Fitting a helical minibinder to a Cerasicoccus lipoprotein

A protein surface that mixes exposed hydrocarbon with acidic groups poses a double problem: a binder must cover the nonpolar side chains while compensating any carboxylate that it deprives of water. The site on this target, a lipoprotein from Cerasicoccus, was such a surface, with isoleucine and leucine lying among glutamate and aspartate on a set of strands bordered by loops.

Target sequence: MRTLIFCTWIALVLSGCGSTQEHRARQYSEAYGLLSTETQQRLLTGGIQQGDSRQAVYIALGPPQVQSWIADIEIWEYNARPVPAETPFHDGTVEQFVTPSSGAWSPSWSNKSGYLSLEFDDGKLSLWNYEEDGYPLTMKPGQSIVLPNN

Starting binder, a minibinder of 63 residues: MPKSFESLLELIESRIARLRRVVEALRAGADSDETREQYDIARFFLDRHLDNYRRDLRELAAQ

Modelled complex:
């Protein structure tokens, strides 16, 4: 009896040492717990889709590099906008989140890979623009986006 | 959440219309560093949505 309890306890402890998404899900455990199992698993893999709350997107992708507003449109940006190569935007901000071991915390991007911008209407993800190596990817109905981890 | 390609295009069209109004308002008053920066951001997103919209229409017409 105690052996079964001990093994169960060890399994629970080991499963608690999860990804960065799992850490962020624990930070917002009440909101995360209200989500469907399918949505929970999607967010833990870094997947986002239209209708996700700000908290859900934070769980999947982590904090944005830039948060701004155009009128009532809330904008989150990951990676720097395309600018000349000598910009100071590489001073350790965005690239801290794209190492292979931490790719589960934020979009998998480097200074040559994806730029992601998200647009929220009334706190819900509505549209995004994703560019991989300067090639934009067209948003499609019902699409969730899972950014590459490496 | 858009459930169809038509719903997605309508959302993008609405966003473009809103961004055009914002860009025009900012263009009329873009004399300071702050308003110029806001104009540049709004212009960037407008141009991206226009490019995506044109691409989506071409893909739809090719069906």
């Amino acid at each position: 009896m105690r052996t079964l309890i001990f093994c169960t306890w060890i399994a629970l402890v080991l499963s608690g040492c999860g990804s960065t998404q799992e850490h962020r899900a624990r930070q917002y455990s009440e909101a995360y717990g209200l989500l469907s199992t399918e949505t929970q698993q999607r967010l833990l893999t870094g997947g986002i889709q239209q209708g996700d709350s700000r908290q859900a997107v934070y769980i999947a992708l982590g904090p944005p590099q830039v948060q701004s507003w155009i009128a009532d449109i809330e904008i989150w940006e990951y990676n720097a906008r395309p600018v000349p190569a000598e910009t100071p935007f590489h001073d350790g901000t965005v690239e801290q989140f794209v190492t292979p071991s931490s790719g589960a915390w934020s979009p998998s991007w480097s200074n040559k890979s994806g730029y992601l911008s998200l647009e929220f209407d009334d706190g819900k993800l509505s549209l995004w623009n994703y560019e991989e190596d300067g090639y934009p990817l067209t948003m499609k109905p019902g699409q969730s986006i899972v950014l590459p981890n490496n | 959440m858009p459930k169809s390609f038509e719903s997605l295009l309508e959302l993008i069209e609405s966003r473009i219309a809103r961004l055009r109004r914002v860009v025009e308002a900012l263009r009329a008053g873009a004399d300071s560093d702050e308003t110029r920066e806001q104009y540049d951001i709004a212009r960037f997103f407008l141009d991206r949505h226009l490019d995506n919209y044109r691409r989506d229409l071409r893909e739809l017409a090719a069906q």

All structures and binding effects described here were computed, and would need confirming by experiment.

The starting binder laid two helices across the site. From helix 1, L8 touched the target loop at M139 to P141, while R15 and R18 paired with target acids. From helix 2, I41, A42 and F45 gathered around target I70, and H49 hydrogen-bonded to target E119. Each mutant was made from, and compared with, the best design up to that point, called the incumbent.

1. When I41L was applied to the binder, predicted binding went up. This helix 2 residue rested against target I70 both before and after the edit, and binder F45 gained a contact with target E119. Leucine has the same size as isoleucine but branches farther from the backbone and generally suits a helix better, so the gain may have come from a steadier helix or a subtle repacking. The mutant became the incumbent.

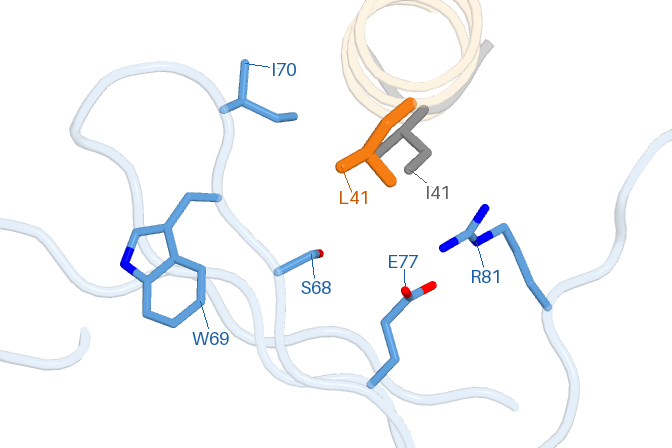
The I41L edit near target S68, W69, I70, E77 and R81, with the old side chain in gray, the new one in orange and target residues in blue. Throughout, dashed lines are the polar contacts of just the one model drawn; a bond that most other predictions lack is treated as absent in the text.

2. Engineered into the incumbent, F5Y and F44R together tightened predicted binding. In helix 1, Y5 lay against target P141 as the phenylalanine had. In helix 2, F44 had touched target R81, P82 and Y115, whereas R44 formed a salt bridge with target E77 and a hydrogen bond to target Y115. Giving that acid a charged partner was a plausible source of the gain, but neither edit was tested alone. Both were carried forward.

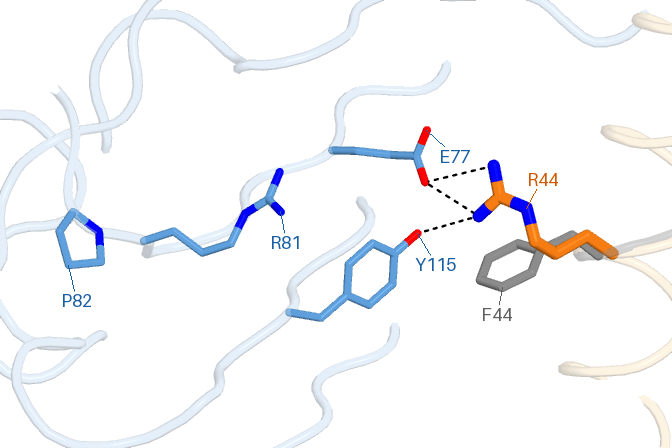
The F44R edit with target E77, R81, P82 and Y115.

3. For S4T with R48M, the computed consequence for complex formation was no appreciable difference. Binder loop residue 4 only grazed target P141 in either form. In helix 2, R48 had hydrogen-bonded to target Y115 and S117 and paired with target E131, while methionine kept only the contact with target N129. Those polar bonds may have earned little more than it cost to remove water from their partners. The incumbent stayed.

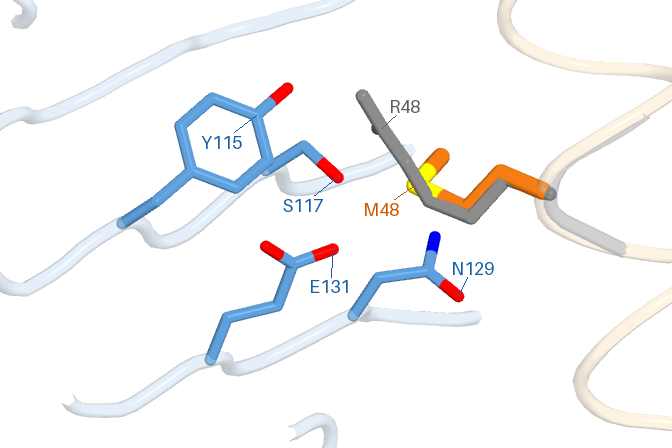
The R48M edit with target Y115, S117, N129 and E131.

4. As a variant of the incumbent, the mutant bearing R48M and H49W was predicted to be an about equally effective binder. M48 again gave up the arginine's polar bonds. Next to it, W49 kept the histidine's hydrogen bond to target E119 and its packing against target L127, and also reached target W128. Both rings carry an NH donor, which could explain why the larger one was tolerated. Neither edit was kept.

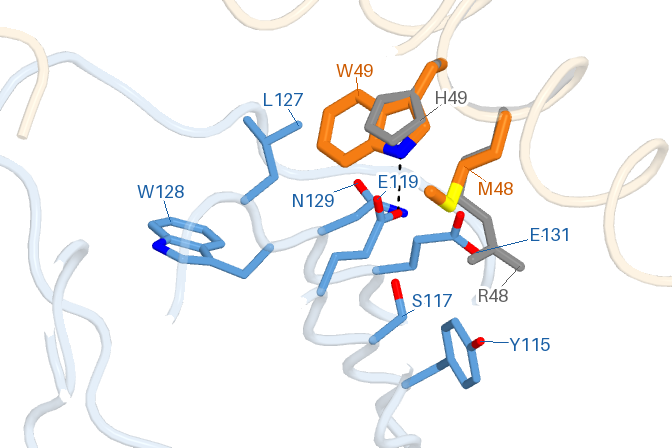
The H49W and R48M edits with target Y115, E119, L127, W128, N129 and E131.

5. With M1V and A30P, predicted affinity was essentially flat. At the binder's N terminus, valine settled against target Q50, where methionine had only brushed target Q49 and Q50. Binder loop residue 30 made no lasting contact with the target as alanine or as proline. Such peripheral changes apparently mattered little, and the incumbent was retained.

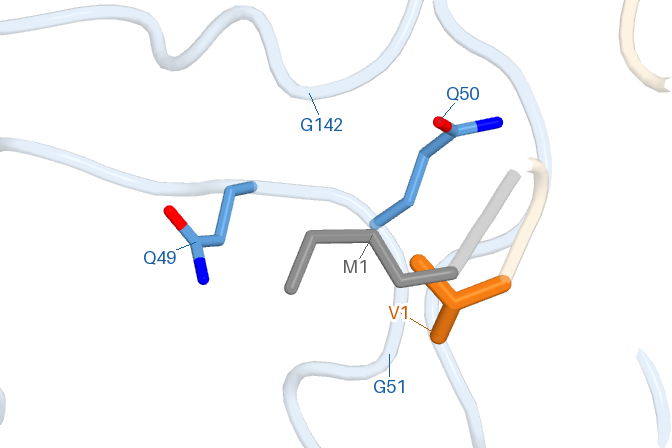
The M1V edit with target Q49, Q50, G51 and G142.

6. S4M and R18K yielded a binder modelled to grip the target about as firmly as the incumbent. M4 made fuller contact with target P141 than serine had. In helix 1, K18 preserved the arginine's salt bridge to target D72 and its contact with target I73, but lost the bridge to target D121. Elsewhere, binder Y5 reached target K140 and binder V22 left target I70. These changes either were minor or offset one another, and neither edit was adopted.

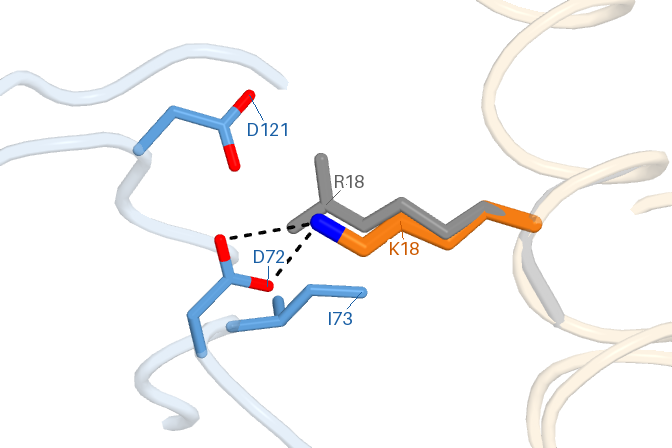
The R18K edit with target D72, I73 and D121.

7. When R18Y and F45H were applied, predicted binding went down. Y18 still touched target I73 but, being uncharged, lost the salt bridges to target D72 and D121. F45 had spanned target I70, I75, E77, S117 and E119, and the smaller, more polar histidine reached only the isoleucines. Binder Y5, V22 and R44 also lost contacts. Either the missing charge or the reduced packing could have been responsible, and the pair was discarded.

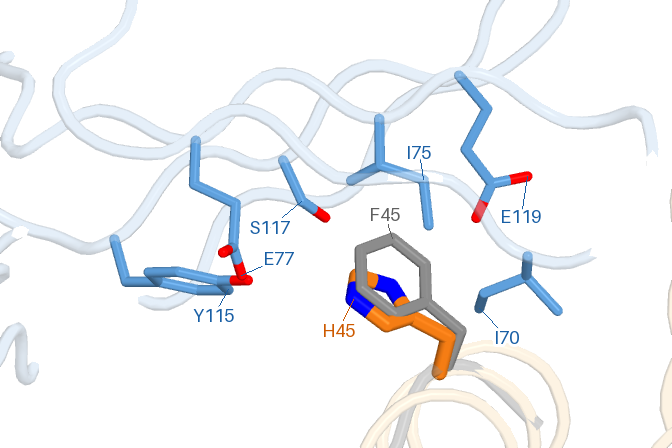
The F45H edit with target I70, I75, E77, S117 and E119, the old binder being laid onto the new pose.

8. Engineered into the incumbent, R48A roughly preserved predicted binding. Alanine could make none of the arginine's bonds to target Y115, S117 and E131, and it scarcely reached target N129. Truncation to alanine tests what a side chain contributes, and this well-connected one appeared to contribute little on balance. The incumbent was unchanged.

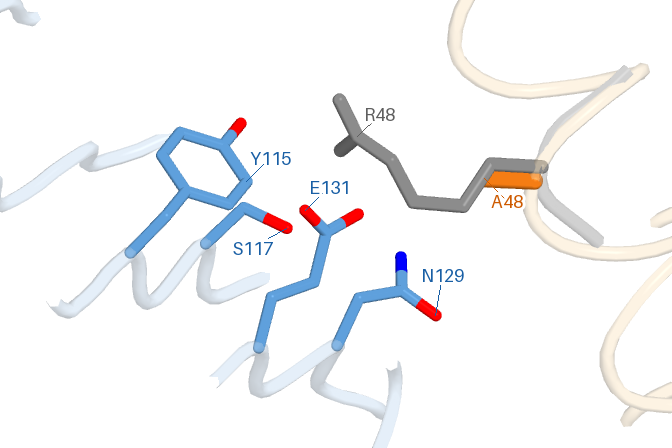
The R48A edit with target Y115, S117, N129 and E131.

9. For G29A, the computed consequence for complex formation was a large loss. Binder G29, at the end of helix 1, had no steady contact with the target, and the mutant could not be placed on the target with confidence, so contacts did not explain the result. Glycine often ends a helix with backbone angles that other residues adopt poorly, and alanine may have strained the turn toward helix 2. Glycine was retained.

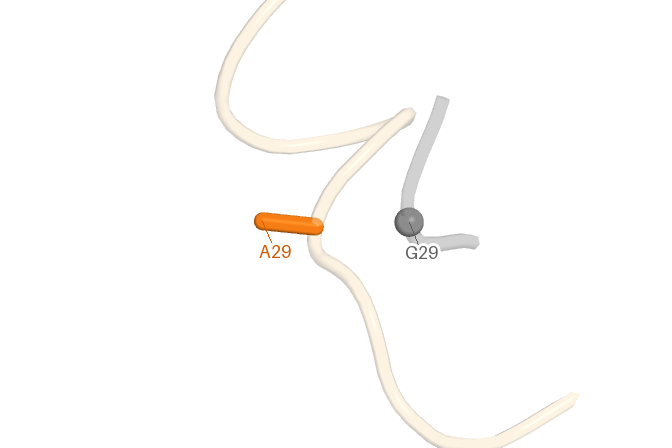
The G29A edit, with the mutant laid onto the earlier design's pose and no target residue near enough to draw.

10. As a variant of the incumbent, the mutant carrying V22A and F45Y was expected to bind about equally well. In helix 1, alanine only skimmed target I70, against which valine had packed. Y45 still covered target I70 and I75 and added hydrogen bonds to target S117 and E119. Some new packing appeared elsewhere, but binder R44 lost its bonds to target E77 and Y115, and binder Q38 its hydrogen bond to the backbone of target W69. Gains and losses may have cancelled, and the incumbent stood.

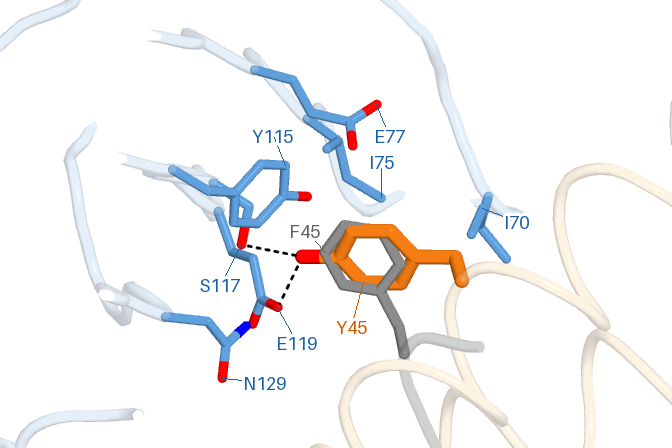
The F45Y edit with target I70, I75, E77, Y115, S117 and E119.

11. With R15K, predicted affinity fell. In helix 1, lysine retained the arginine's salt bridges to target E119 and D121 and its contact with target L127. It even added a hydrogen bond to target S126, but no longer touched target I73. Since charge was conserved, the arginine's advantage probably lay in its reach and its flat guanidinium group, which can lie against hydrocarbon while engaging acids. R15 was kept.

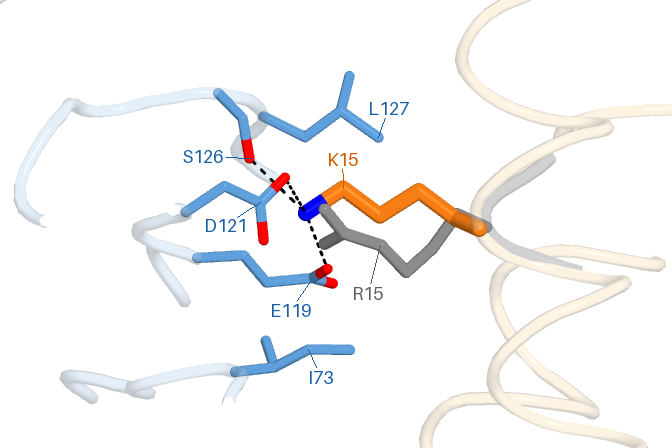
The R15K edit with target I73, E119, D121, S126 and L127.

12. R18K alone yielded a binder predicted to hold the target about as firmly as the incumbent. As in mutant 6, lysine gave up target D121 but stayed with target D72 and I73. The same substitution had thus fared differently one helical turn apart, perhaps because a lysine at position 18 could still touch that isoleucine. The edit was not carried forward.

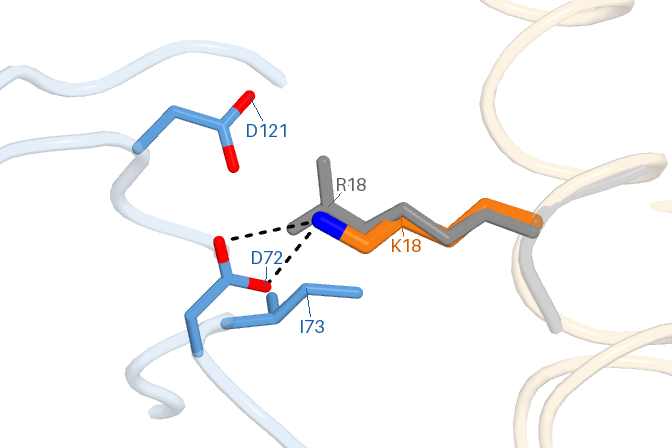
The R18K edit beside target D72, I73 and D121.

13. When R48K and H49R were applied, predicted binding went down sharply. No reliable bound arrangement emerged, so the new contacts were unknown. Because binder position 48 had tolerated even alanine, suspicion fell on H49R: a long, flexible cation may have fitted poorly where a ring had lain against target E119 and L127. That edit was not isolated, however, and both were dropped.

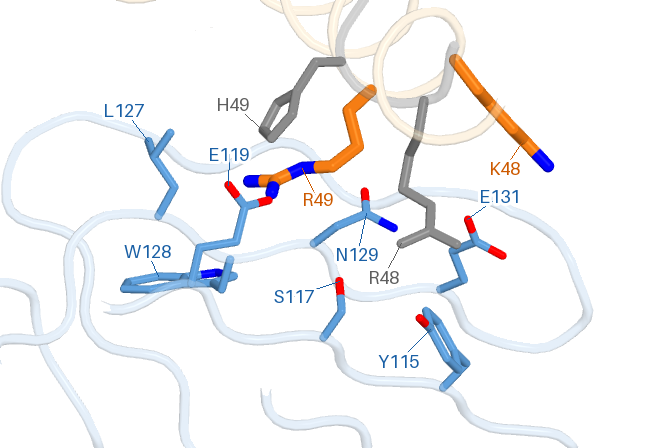
The H49R and R48K edits with target Y115, E119, L127, N129 and E131, the mutant being laid onto the earlier design's pose.

14. Engineered into the incumbent, V22L greatly loosened predicted binding. Leucine still touched target I70, as valine had, but the binder shifted on the target. Binder R48 gained packing against target E131, while binder Y5 lost target P141 and binder L8 lost target M139 and K140. The longer side chain may have acted as a wedge, lifting the far end of helix 1 from the target loop. Valine stayed.

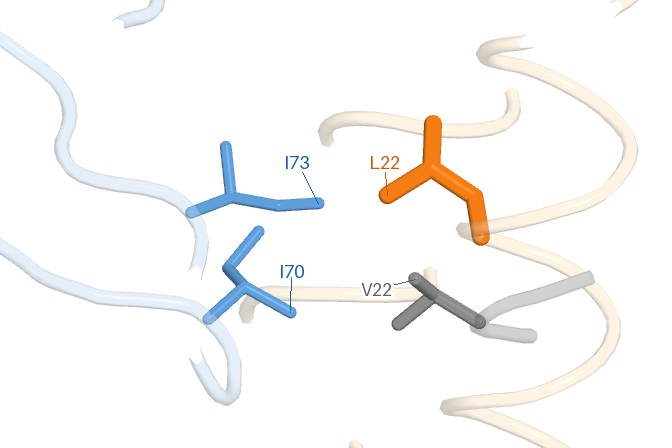
The V22L edit with target I70 and I73, the old binder being laid onto the new pose.

15. For R48M alone, the computed consequence for complex formation was little or no change. Methionine again lay against target N129 without the arginine's bonds to target Y115, S117 and E131. This agreed with the alanine result and suggested that the companion edits in mutants 3 and 4 had not been masking a loss. The incumbent remained.

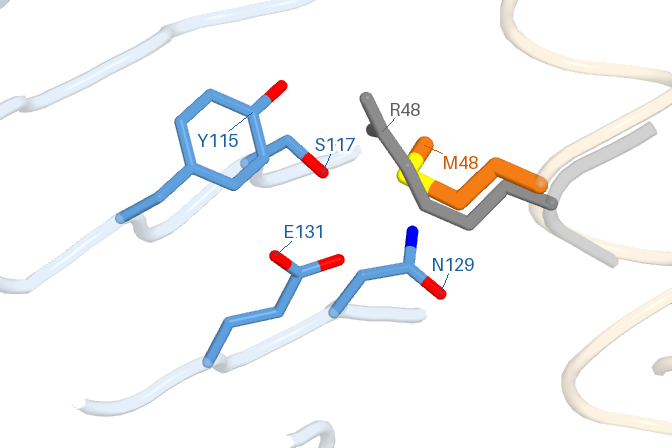
The R48M edit beside target Y115, S117, N129 and E131.

16. As a variant of the incumbent, the mutant with H49Q and L50E was predicted to be a far weaker binder. Its position on the target was too uncertain for contacts to be assigned. Glutamine removed the ring that had met target E119 and L127. Binder L50 had made no steady target contact, but replacing it with a charge may have disturbed packing between the helices. The two effects could not be separated, and neither edit was kept.

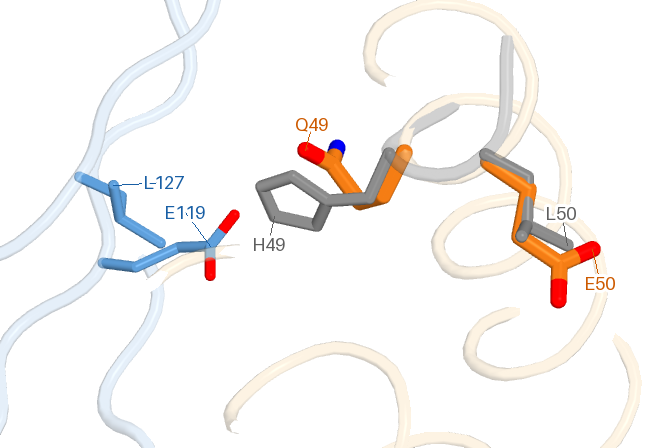
The H49Q and L50E edits with target E119 and L127, the mutant being laid onto the earlier design's pose.

The best design overall was mutant 2, which carried F5Y, I41L and F44R. It was predicted to bind better than the starting design, and its interface was modelled with confidence.

Final sequence: MPKSYESLLELIESRIARLRRVVEALRAGADSDETREQYDLARRFLDRHLDNYRRDLRELAAQ

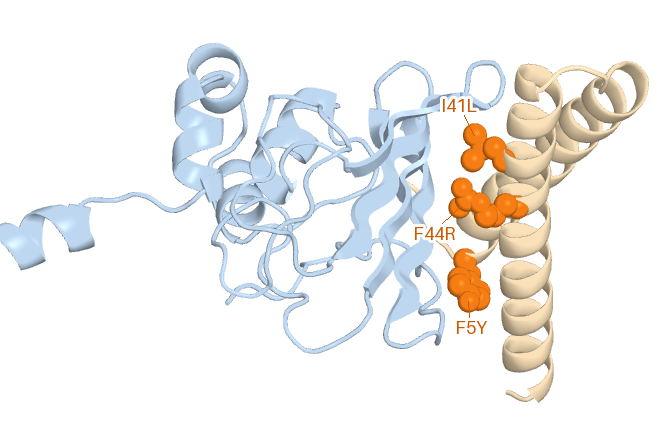
The whole final complex, with the target in pale blue, the binder in pale orange and the side chains that differ from the start as orange spheres.

Taken together, the predictions favored a binder with a close nonpolar fit around target I70, supplied by L19, V22, L41, A42 and F45. Leucine was preferred to isoleucine at binder position 41, and position 45 accepted phenylalanine or, alongside V22A, tyrosine. At the start of helix 1, an aromatic residue at position 5 and leucine at position 8 held the target loop around P141.

For the target's acids, the predictions favored arginine at binder position 15, facing target E119 and D121, and arginine or lysine at position 18, facing target D72. Arginine at position 44, tested only with Y5, served target E77, and a ring with a hydrogen-bond donor at position 49 appeared to suit target E119. Binder position 48 was permissive despite its polar bonds. The edits to avoid were lysine at 15, the bulkier leucine at 22 and alanine in place of the helix-ending G29, along with the pairs R18Y with F45H, R48K with H49R, and H49Q with L50E.